A nanobody against 4a-hydroxytetrahydrobiopterin dehydratase

A helix offers a binder an awkward surface. Its backbone hydrogen bonds are largely satisfied internally, and its exposed side chains mix hydrocarbon that favors burial with polar groups that need a partner once water is displaced. The site on this target, 4a-hydroxytetrahydrobiopterin dehydratase from Burkholderiales, combines such a helix with the loop and strand that follow it. The binder is a nanobody of 113 residues. All structures and effects on binding described here are inferred by computation, not observed in an experiment.

Target sequence: MNAPHTSCDQHARVPVLDITAIATHLNRVPQWKIEDERLTRSFHFSTAAEAAVFVNRVAAMAESCNHHPRVDWWKRDVTLELYTHKSNGLTVRDFEFAETCDPLSEAIA

Starting nanobody: DVQLVESGGGLVQPGGSLRLSCAASESTLSGYIMAWYRQGPGEQRELVAVITITENPLYADSVKGRFTISRDNAKNMVYLLMSNLRPEDTAVYYCNRLKGEPWGQGTQVTVSS

Co-folded model of the target and the binder:
């Protein structure tokens, strides 16, 4: 059963999170970290074909949500970096995107 | 009762360094997001630095690049390394769980020539 991810495409503007809120949200995505003020995670797949499937699903979700991570794909590794450029900071949209990416990667394995 | 004890404060010249320590007497800190706060004269207590359960640090803009928060779960300790100290860093420093209570006595940091 697949839940739609339309909730991530609801509002035009969200505020920049303060560090208390960021720390709280990081607990819900323990495999993600903050590097250079970006919410970042690297994913490793058994094959490059599986990595390509993941990149496609991330791209489709990015278009649906109008929220686009930086995607760095090399062989079987994909690194995502999330940031809300319009707000000039991290927002709940970045964390919601991250939360959705985790099960997408698990479904491919 | 959980008691957090801050130490390592003192008088230091501008540009100097101090290392603050935070210890808990009756509970393990490793399961909590830990933070350092400070309160200057006549000011509200403000958040300075946070360290997550997975040791990911976050800093207020005013101290970024100068302060380093860390934790040693084996020793049940949290630290704040303060470098390139400025007079405006003068405050009582407290550690706590993020949004936690109660507060300890804190440790005074005074940056003065």
């Amino acid at each position: 059963m697949n839940a739609p991810h339309t909730s991530c495409d609801q509002h035009a503007r969200v505020p920049v999170l303060d560090i208390t809120a960021i720390a709280t949200h990081l607990n819900r995505v323990p495999q993600w970290k903050i590097e250079d003020e970006r919410l970042t995670r690297s994913f490793h797949f058994s094959t490059a074909a599986e990595a390509a499937v993941f990149v496609n699903r991330v791209a489709a979700m990015a278009e649906s949500c109008n929220h686009h991570p930086r995607v760095d794909w090399w062989k079987r590794d994909v690194t995502l970096e999330l940031y809300t450029h319009k707000s000039n900071g991290l927002t709940v949209r970045d964390f919601e995107f991250a939360e959705t990416c985790d099960p997408l990667s698990e479904a491919i394995a | 009762d959980v008691q957090l004890v801050e130490s390592g404060g003192g008088l230091v010249q501008p540009g100097g360094s101090l290392r603050l320590s935070c210890a808990a007497s009756e509970s393990t800190l490793s399961g909590y997001i830990m933070a350092w706060y400070r309160q200057g004269p006549g000011e509200q207590r403000e958040l300075v630095a946070v360290i997550t359960i997975t040791e990911n640090p976050l800093y207020a803009d005013s101290v970024k690049g100068r302060f380093t928060i860390s934790r040693d779960n084996a020793k049940n300790m949290v630290y704040l390394l303060m470098s390139n100290l400025r007079p405006e860093d003068t405050a009582v420093y407290y550690c706590n769980r993020l949004k936690g209570e109660p507060w300890g006595q804190g440790t005074q940091v005074t940056v003065s020539s």

Residues are numbered sequentially along each chain, without an antibody numbering scheme. At the start, the nanobody's Ile33, in CDR1, lies against the target's Ala23 and Asn27, and framework Leu47 meets the target's Ile19. In CDR2, Asn56 contacts the target's Lys33, while Leu58 covers the target's Ile19, Ile22, Ala23 and Ile34. Leu98 and Lys99, in CDR3, both rest on the target's Thr20. Each mutant is made from the running best and compared with it.

Ile53Gln, in CDR2, leaves predicted affinity about the same. The isoleucine only grazes the target's Asn27, and the glutamine finds no consistent partner, so little seems to be lost or gained. The starting design remains the running best.

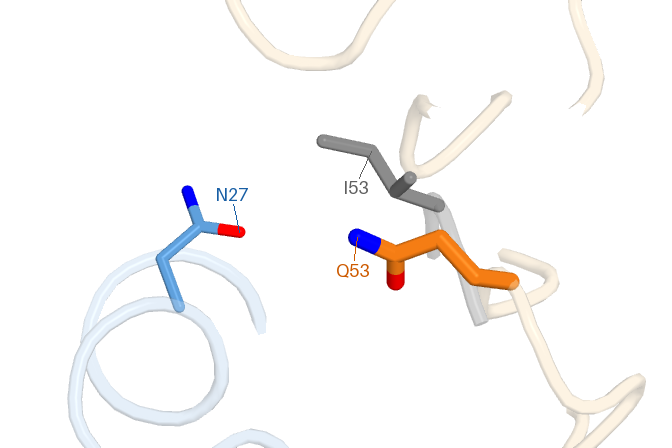
Ile53Gln near the target's Asn27, with the old side chain in gray, the new one in orange and target residues in blue, as in all the close-ups. These views use one predicted model apiece and draw its polar contacts as dashes; some don't hold up in repeat predictions, and the text doesn't count them.

With Ile53Thr, predicted affinity increases. A glancing contact with the target's Asn27 becomes a hydrogen bond, which suggests that a short side chain bearing a hydroxyl is well placed to meet that amide. Nearby, the nanobody's Val50 gains contact with the target's Ile19, and Asn56 gains a hydrogen bond to the backbone of the target's Trp32. This mutant becomes the running best.

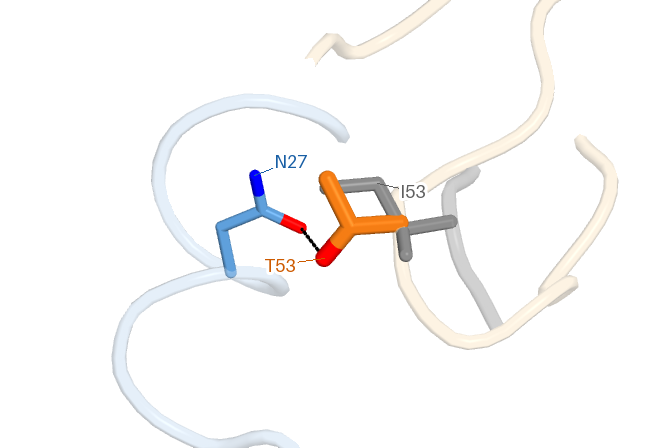
Ile53Thr beside the target's Asn27.

Ile33Arg + Val50Ser comes out far behind in the prediction. Ile33 had covered the target's Ala23 and Asn27, and Val50, in CDR2, the target's Ile19 and Ala23. The mutant cannot be placed reliably, so its contacts are unknown. A long charged side chain and a small polar one are both plausible misfits for this largely nonpolar surface, but their effects cannot be separated.

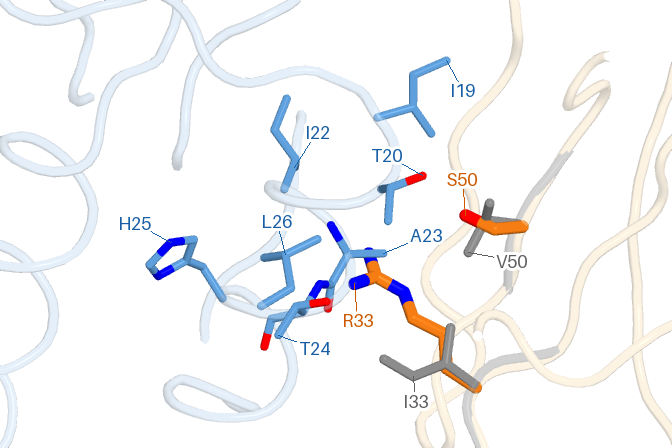
Ile33Arg + Val50Ser laid onto the earlier design's pose, with the target's Ile19, Thr20 and Ile22 through Leu26.

Predicted affinity decreases sharply with Ile33Trp. The isoleucine's fit against the target's Ala23 and Asn27 gives way to no dependable binding arrangement. Tryptophan is still hydrophobic, so the likely problem is the bulk of its rigid double ring so close to the helix.

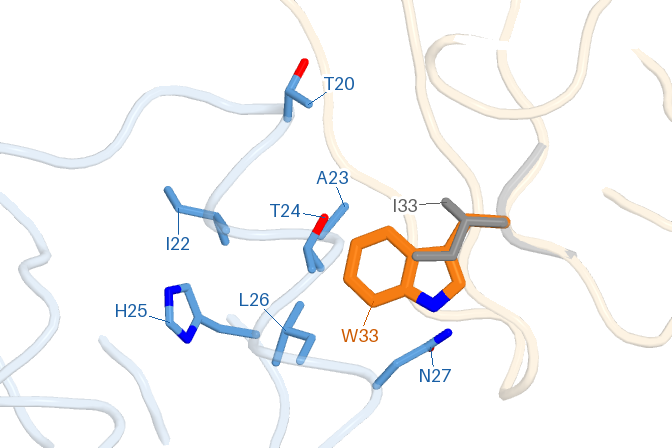
Ile33Trp laid onto the earlier design's pose, with the target's Thr20 and Ile22 through Asn27.

Ile33Thr comes out behind in the prediction. Threonine keeps the branched shape of isoleucine but is shorter and more polar, and it only brushes the target's Ala23 and Asn27. The nanobody's Leu47 picks up the target's Thr20, but Val50 loses the target's Ile19, and the hydrogen bonds from Thr53 and Asn56 both disappear. Ile33 may therefore help seat the neighboring CDR2.

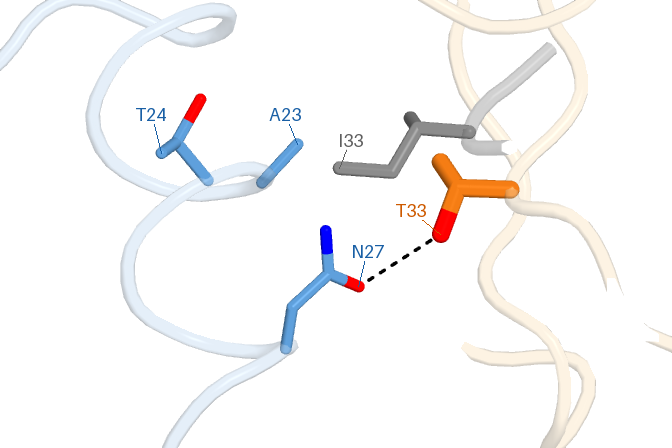
Ile33Thr with the target's Ala23, Thr24 and Asn27.

Lys99Gln makes no appreciable difference to predicted affinity. Glutamine rests on the target's Thr20 as lysine did, so this CDR3 contact apparently does not need a positive charge. The running best still carries only Ile53Thr.

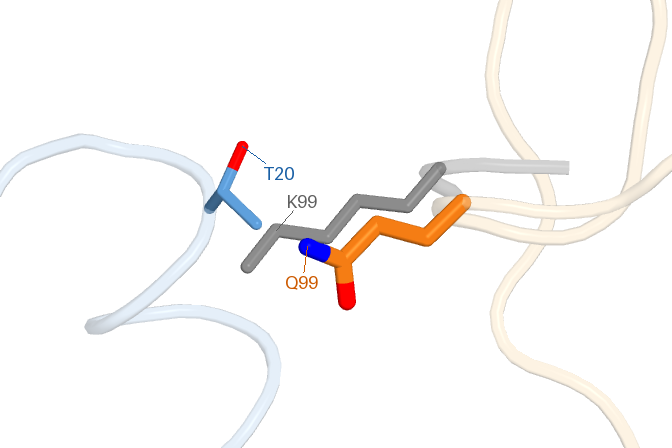
Lys99Gln next to the target's Thr20.

For Ile33Tyr, predicted affinity decreases. Where isoleucine sat against the target's Ala23 and Asn27, tyrosine yields no trustworthy model of the complex. Together with the tryptophan and threonine results, this suggests that the position suits a medium-sized aliphatic side chain.

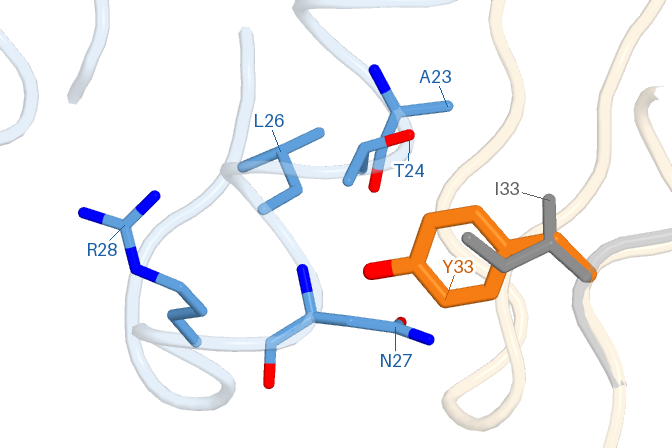
Ile33Tyr laid onto the earlier design's pose, with the target's Ala23, Thr24, Leu26, Asn27 and Arg28.

The CDR2 pair Val50Ile + Tyr59Leu falls behind the running best in the prediction. Val50 had lain against the target's Ile19 and Ala23, while Tyr59 only skimmed Ile19. The mutant's placement is uncertain, so contacts cannot explain the result. An extra carbon at position 50 could crowd the helix, or the lost ring at 59 could matter to the nanobody's own structure.

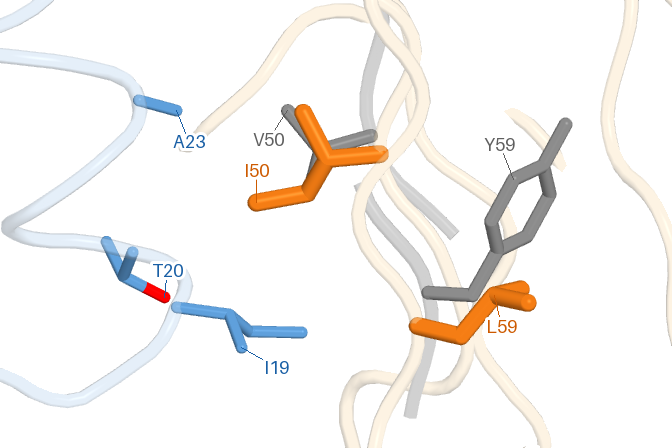
Val50Ile + Tyr59Leu with the target's Ile19, Thr20 and Ala23.

Predicted affinity also decreases with Thr52Ser + Thr54Val, both in CDR2. Thr52 had contacted the target's Ala23 and Leu26, whereas serine, one methyl group smaller, holds no lasting contact. Valine at 54 turns a faint touch on the target's Pro30 into a fuller one, but Asn56 loses its hydrogen bond to the target's Trp32 backbone. The losses seem to outweigh the gain, although neither mutation is tested alone.

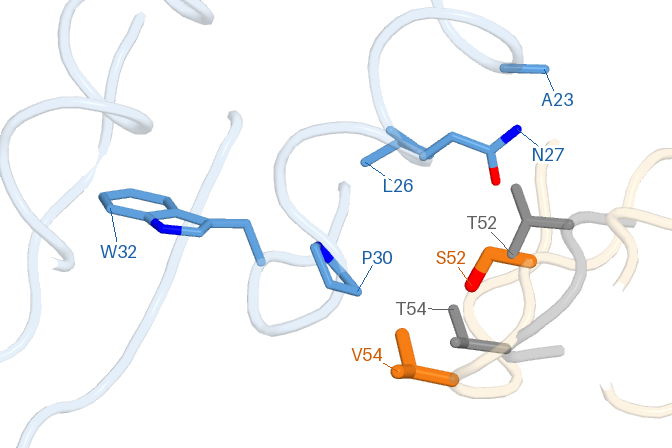
Thr52Ser + Thr54Val with the target's Ala23, Leu26, Asn27, Pro30 and Trp32.

Leu58Ala + Leu98Arg brings a large decrease in predicted affinity. In the running best, Leu58 lies across the target's Ile19, Ile22, Ala23, Leu26 and Ile34, and Leu98 meets the target's Thr20. No convincing complex emerges for the mutant. Alanine is probably too small to cover that hydrophobic patch, though the new charge at 98 may share the blame.

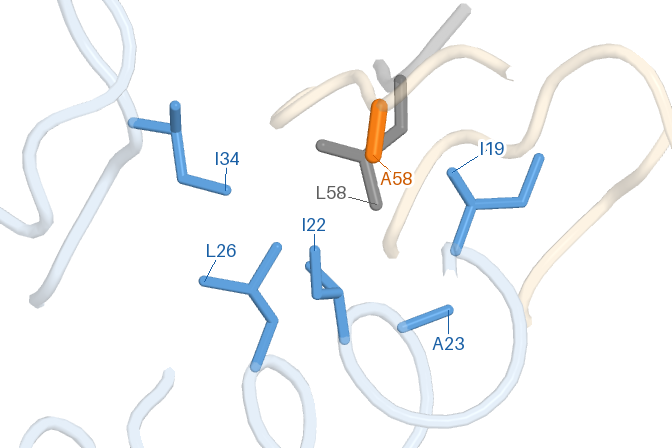
Leu58Ala facing the target's Ile19, Ile22, Ala23, Leu26 and Ile34.

Thr53Leu + Lys99Arg comes out behind in the prediction. Leucine has no hydroxyl, and the hydrogen bond to the target's Asn27 is reduced to a marginal contact, much like that of the original isoleucine. Arginine keeps lysine's contact with the target's Thr20. The lost bond is the more visible explanation, but an effect of the arginine is not excluded.

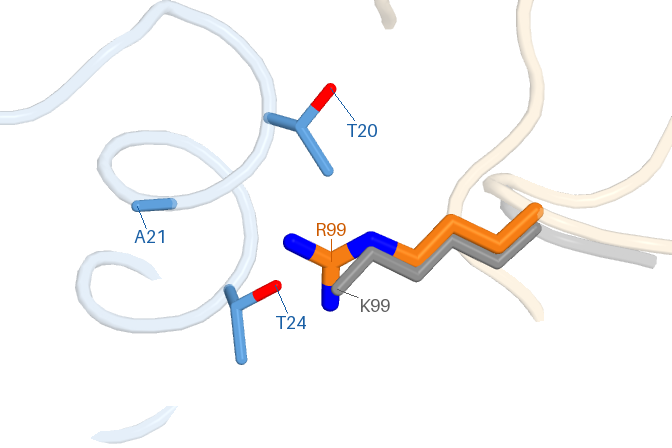
Lys99Arg with the target's Thr20, Ala21 and Thr24.

With Leu58Glu, predicted affinity decreases steeply. Leucine had covered the target's hydrophobic patch from Ile19 to Ile34, and with glutamate the binding geometry is unresolved. This single mutation shows that position 58 matters in its own right, presumably because a carboxylate would have to shed water to sit among side chains that offer it no partner.

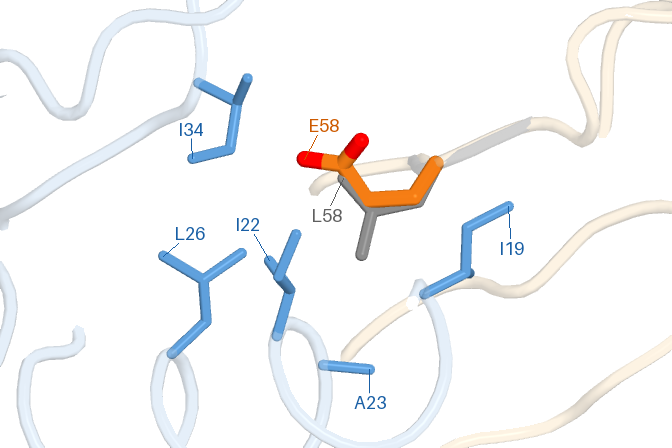
Leu58Glu laid onto the earlier design's pose, with the target's Ile19, Ile22, Ala23, Leu26 and Ile34.

The mutant Ile33Gly + Tyr59Ser comes out a long way behind in the prediction. It removes the side chain that met the target's Ala23 and Asn27, along with the ring that grazed the target's Ile19, and the model settles on no reliable arrangement. A gap at 33 would fit the earlier results there, but serine at 59 may also contribute.

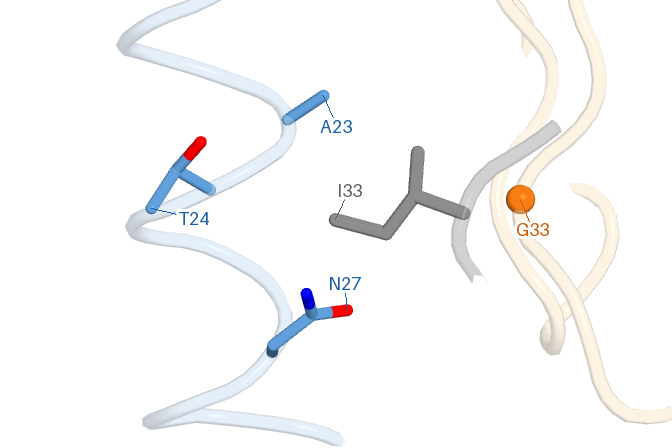
Ile33Gly with the target's Ala23, Thr24 and Asn27.

Asn56Asp + Leu58Lys decreases predicted affinity greatly. Asn56 had bonded to the backbone of the target's Trp32 and touched Lys33, next to the hydrophobic patch under Leu58. The mutant's own contacts cannot be established. Lysine at 58 plausibly pays the same price for burying a charge as glutamate, while aspartate at 56 lacks the amide hydrogens that asparagine can donate.

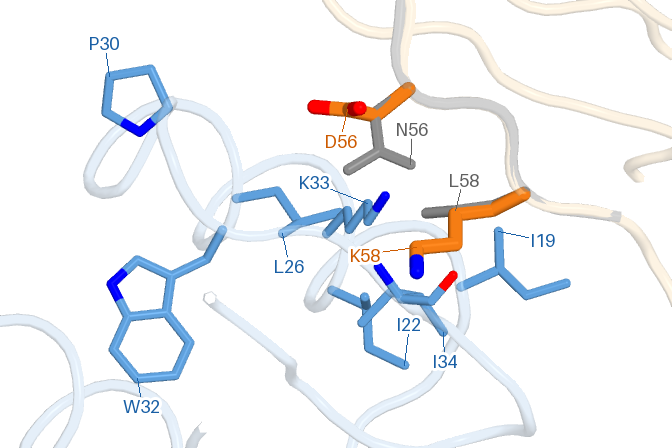
Asn56Asp + Leu58Lys laid onto the earlier design's pose, with the target's Ile19, Ile22, Leu26, Pro30, Trp32, Lys33 and Ile34.

Asn56Gln + Lys99Gln comes out ahead in the prediction. Glutamine at 56 keeps the hydrogen bond to the target's Trp32 backbone and the contact with Lys33, and it adds a bond to the backbone of Ile34 and a contact with Leu26. Its extra methylene appears to bring the amide within reach of the target's strand. Gln99 still rests on the target's Thr20, and since that mutation was neutral alone, the gain probably comes from position 56. Both mutations join Ile53Thr in the running best.

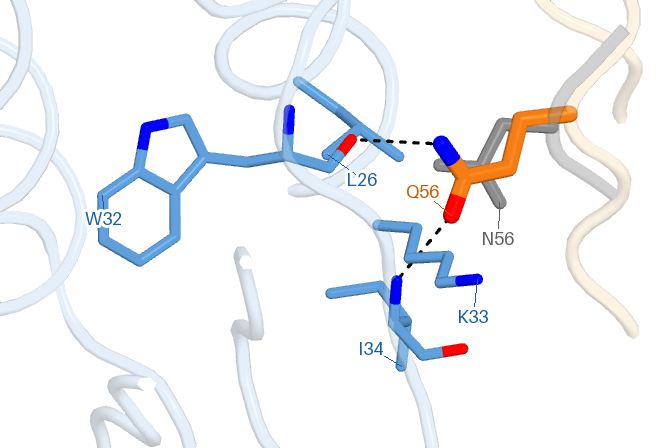
Asn56Gln with the target's Leu26, Trp32, Lys33 and Ile34.

Predicted affinity increases with Tyr32Phe + Thr52Ile. Neither aromatic residue at 32, in CDR1, makes a persistent contact with the target. At 52, threonine had only light contact with the target's Ala23, Leu26 and Asn27 in the running best, while the larger, nonpolar isoleucine sits firmly against all three. The nanobody's Thr54 also settles onto the target's Pro30. Better filling at 52 is the likelier cause, though the pair is not separated, and both mutations are kept.

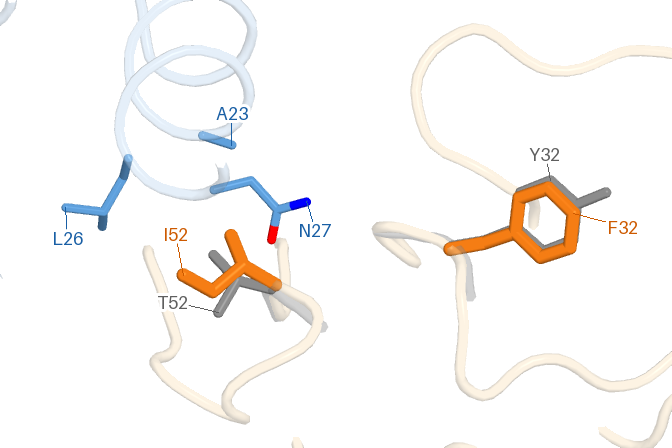
Tyr32Phe + Thr52Ile with the target's Ala23, Leu26 and Asn27.

The best design overall carries Tyr32Phe + Thr52Ile + Ile53Thr + Asn56Gln + Lys99Gln. It comes out far ahead of the starting nanobody in the prediction, with moderate confidence in the modelled interface.

Final nanobody: DVQLVESGGGLVQPGGSLRLSCAASESTLSGFIMAWYRQGPGEQRELVAVIITTEQPLYADSVKGRFTISRDNAKNMVYLLMSNLRPEDTAVYYCNRLQGEPWGQGTQVTVSS

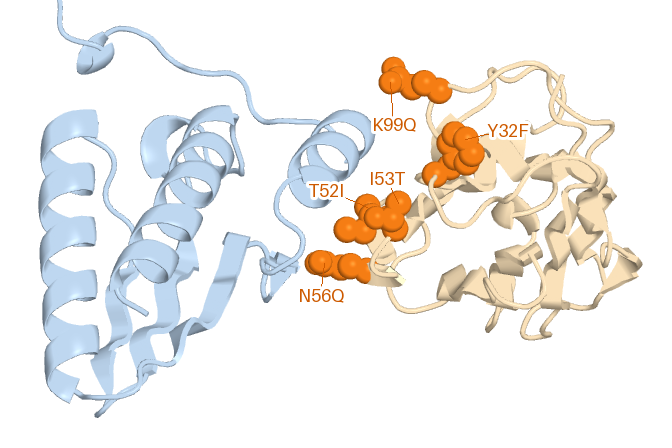
The whole final complex, with the target in pale blue, the nanobody in pale orange and side chains that differ from the start as orange spheres.

For this target, the predictions favor aliphatic side chains along the helix, supplied mostly by CDR2. The nanobody's Leu58 covers the target's Ile19, Ile22, Ala23 and Ile34, and Ile33 fits against the target's Ala23 and Asn27. Leu47, Val50 and Ile52 extend that nonpolar surface, although the evidence for 50 and 52 comes from paired mutations and 47 is never varied.

Around it, the predictions favor neutral polar groups of suitable length: threonine at 53 to bond with the target's Asn27, and glutamine at 56 to reach the backbone of the target's Trp32 and Ile34. Beside Leu98, position 99 accepts lysine or glutamine against the target's Thr20. The changes they advise against are charge at 58, aromatic or smaller side chains at 33 and, less certainly, trimming the side chains at 50, 52 or 58.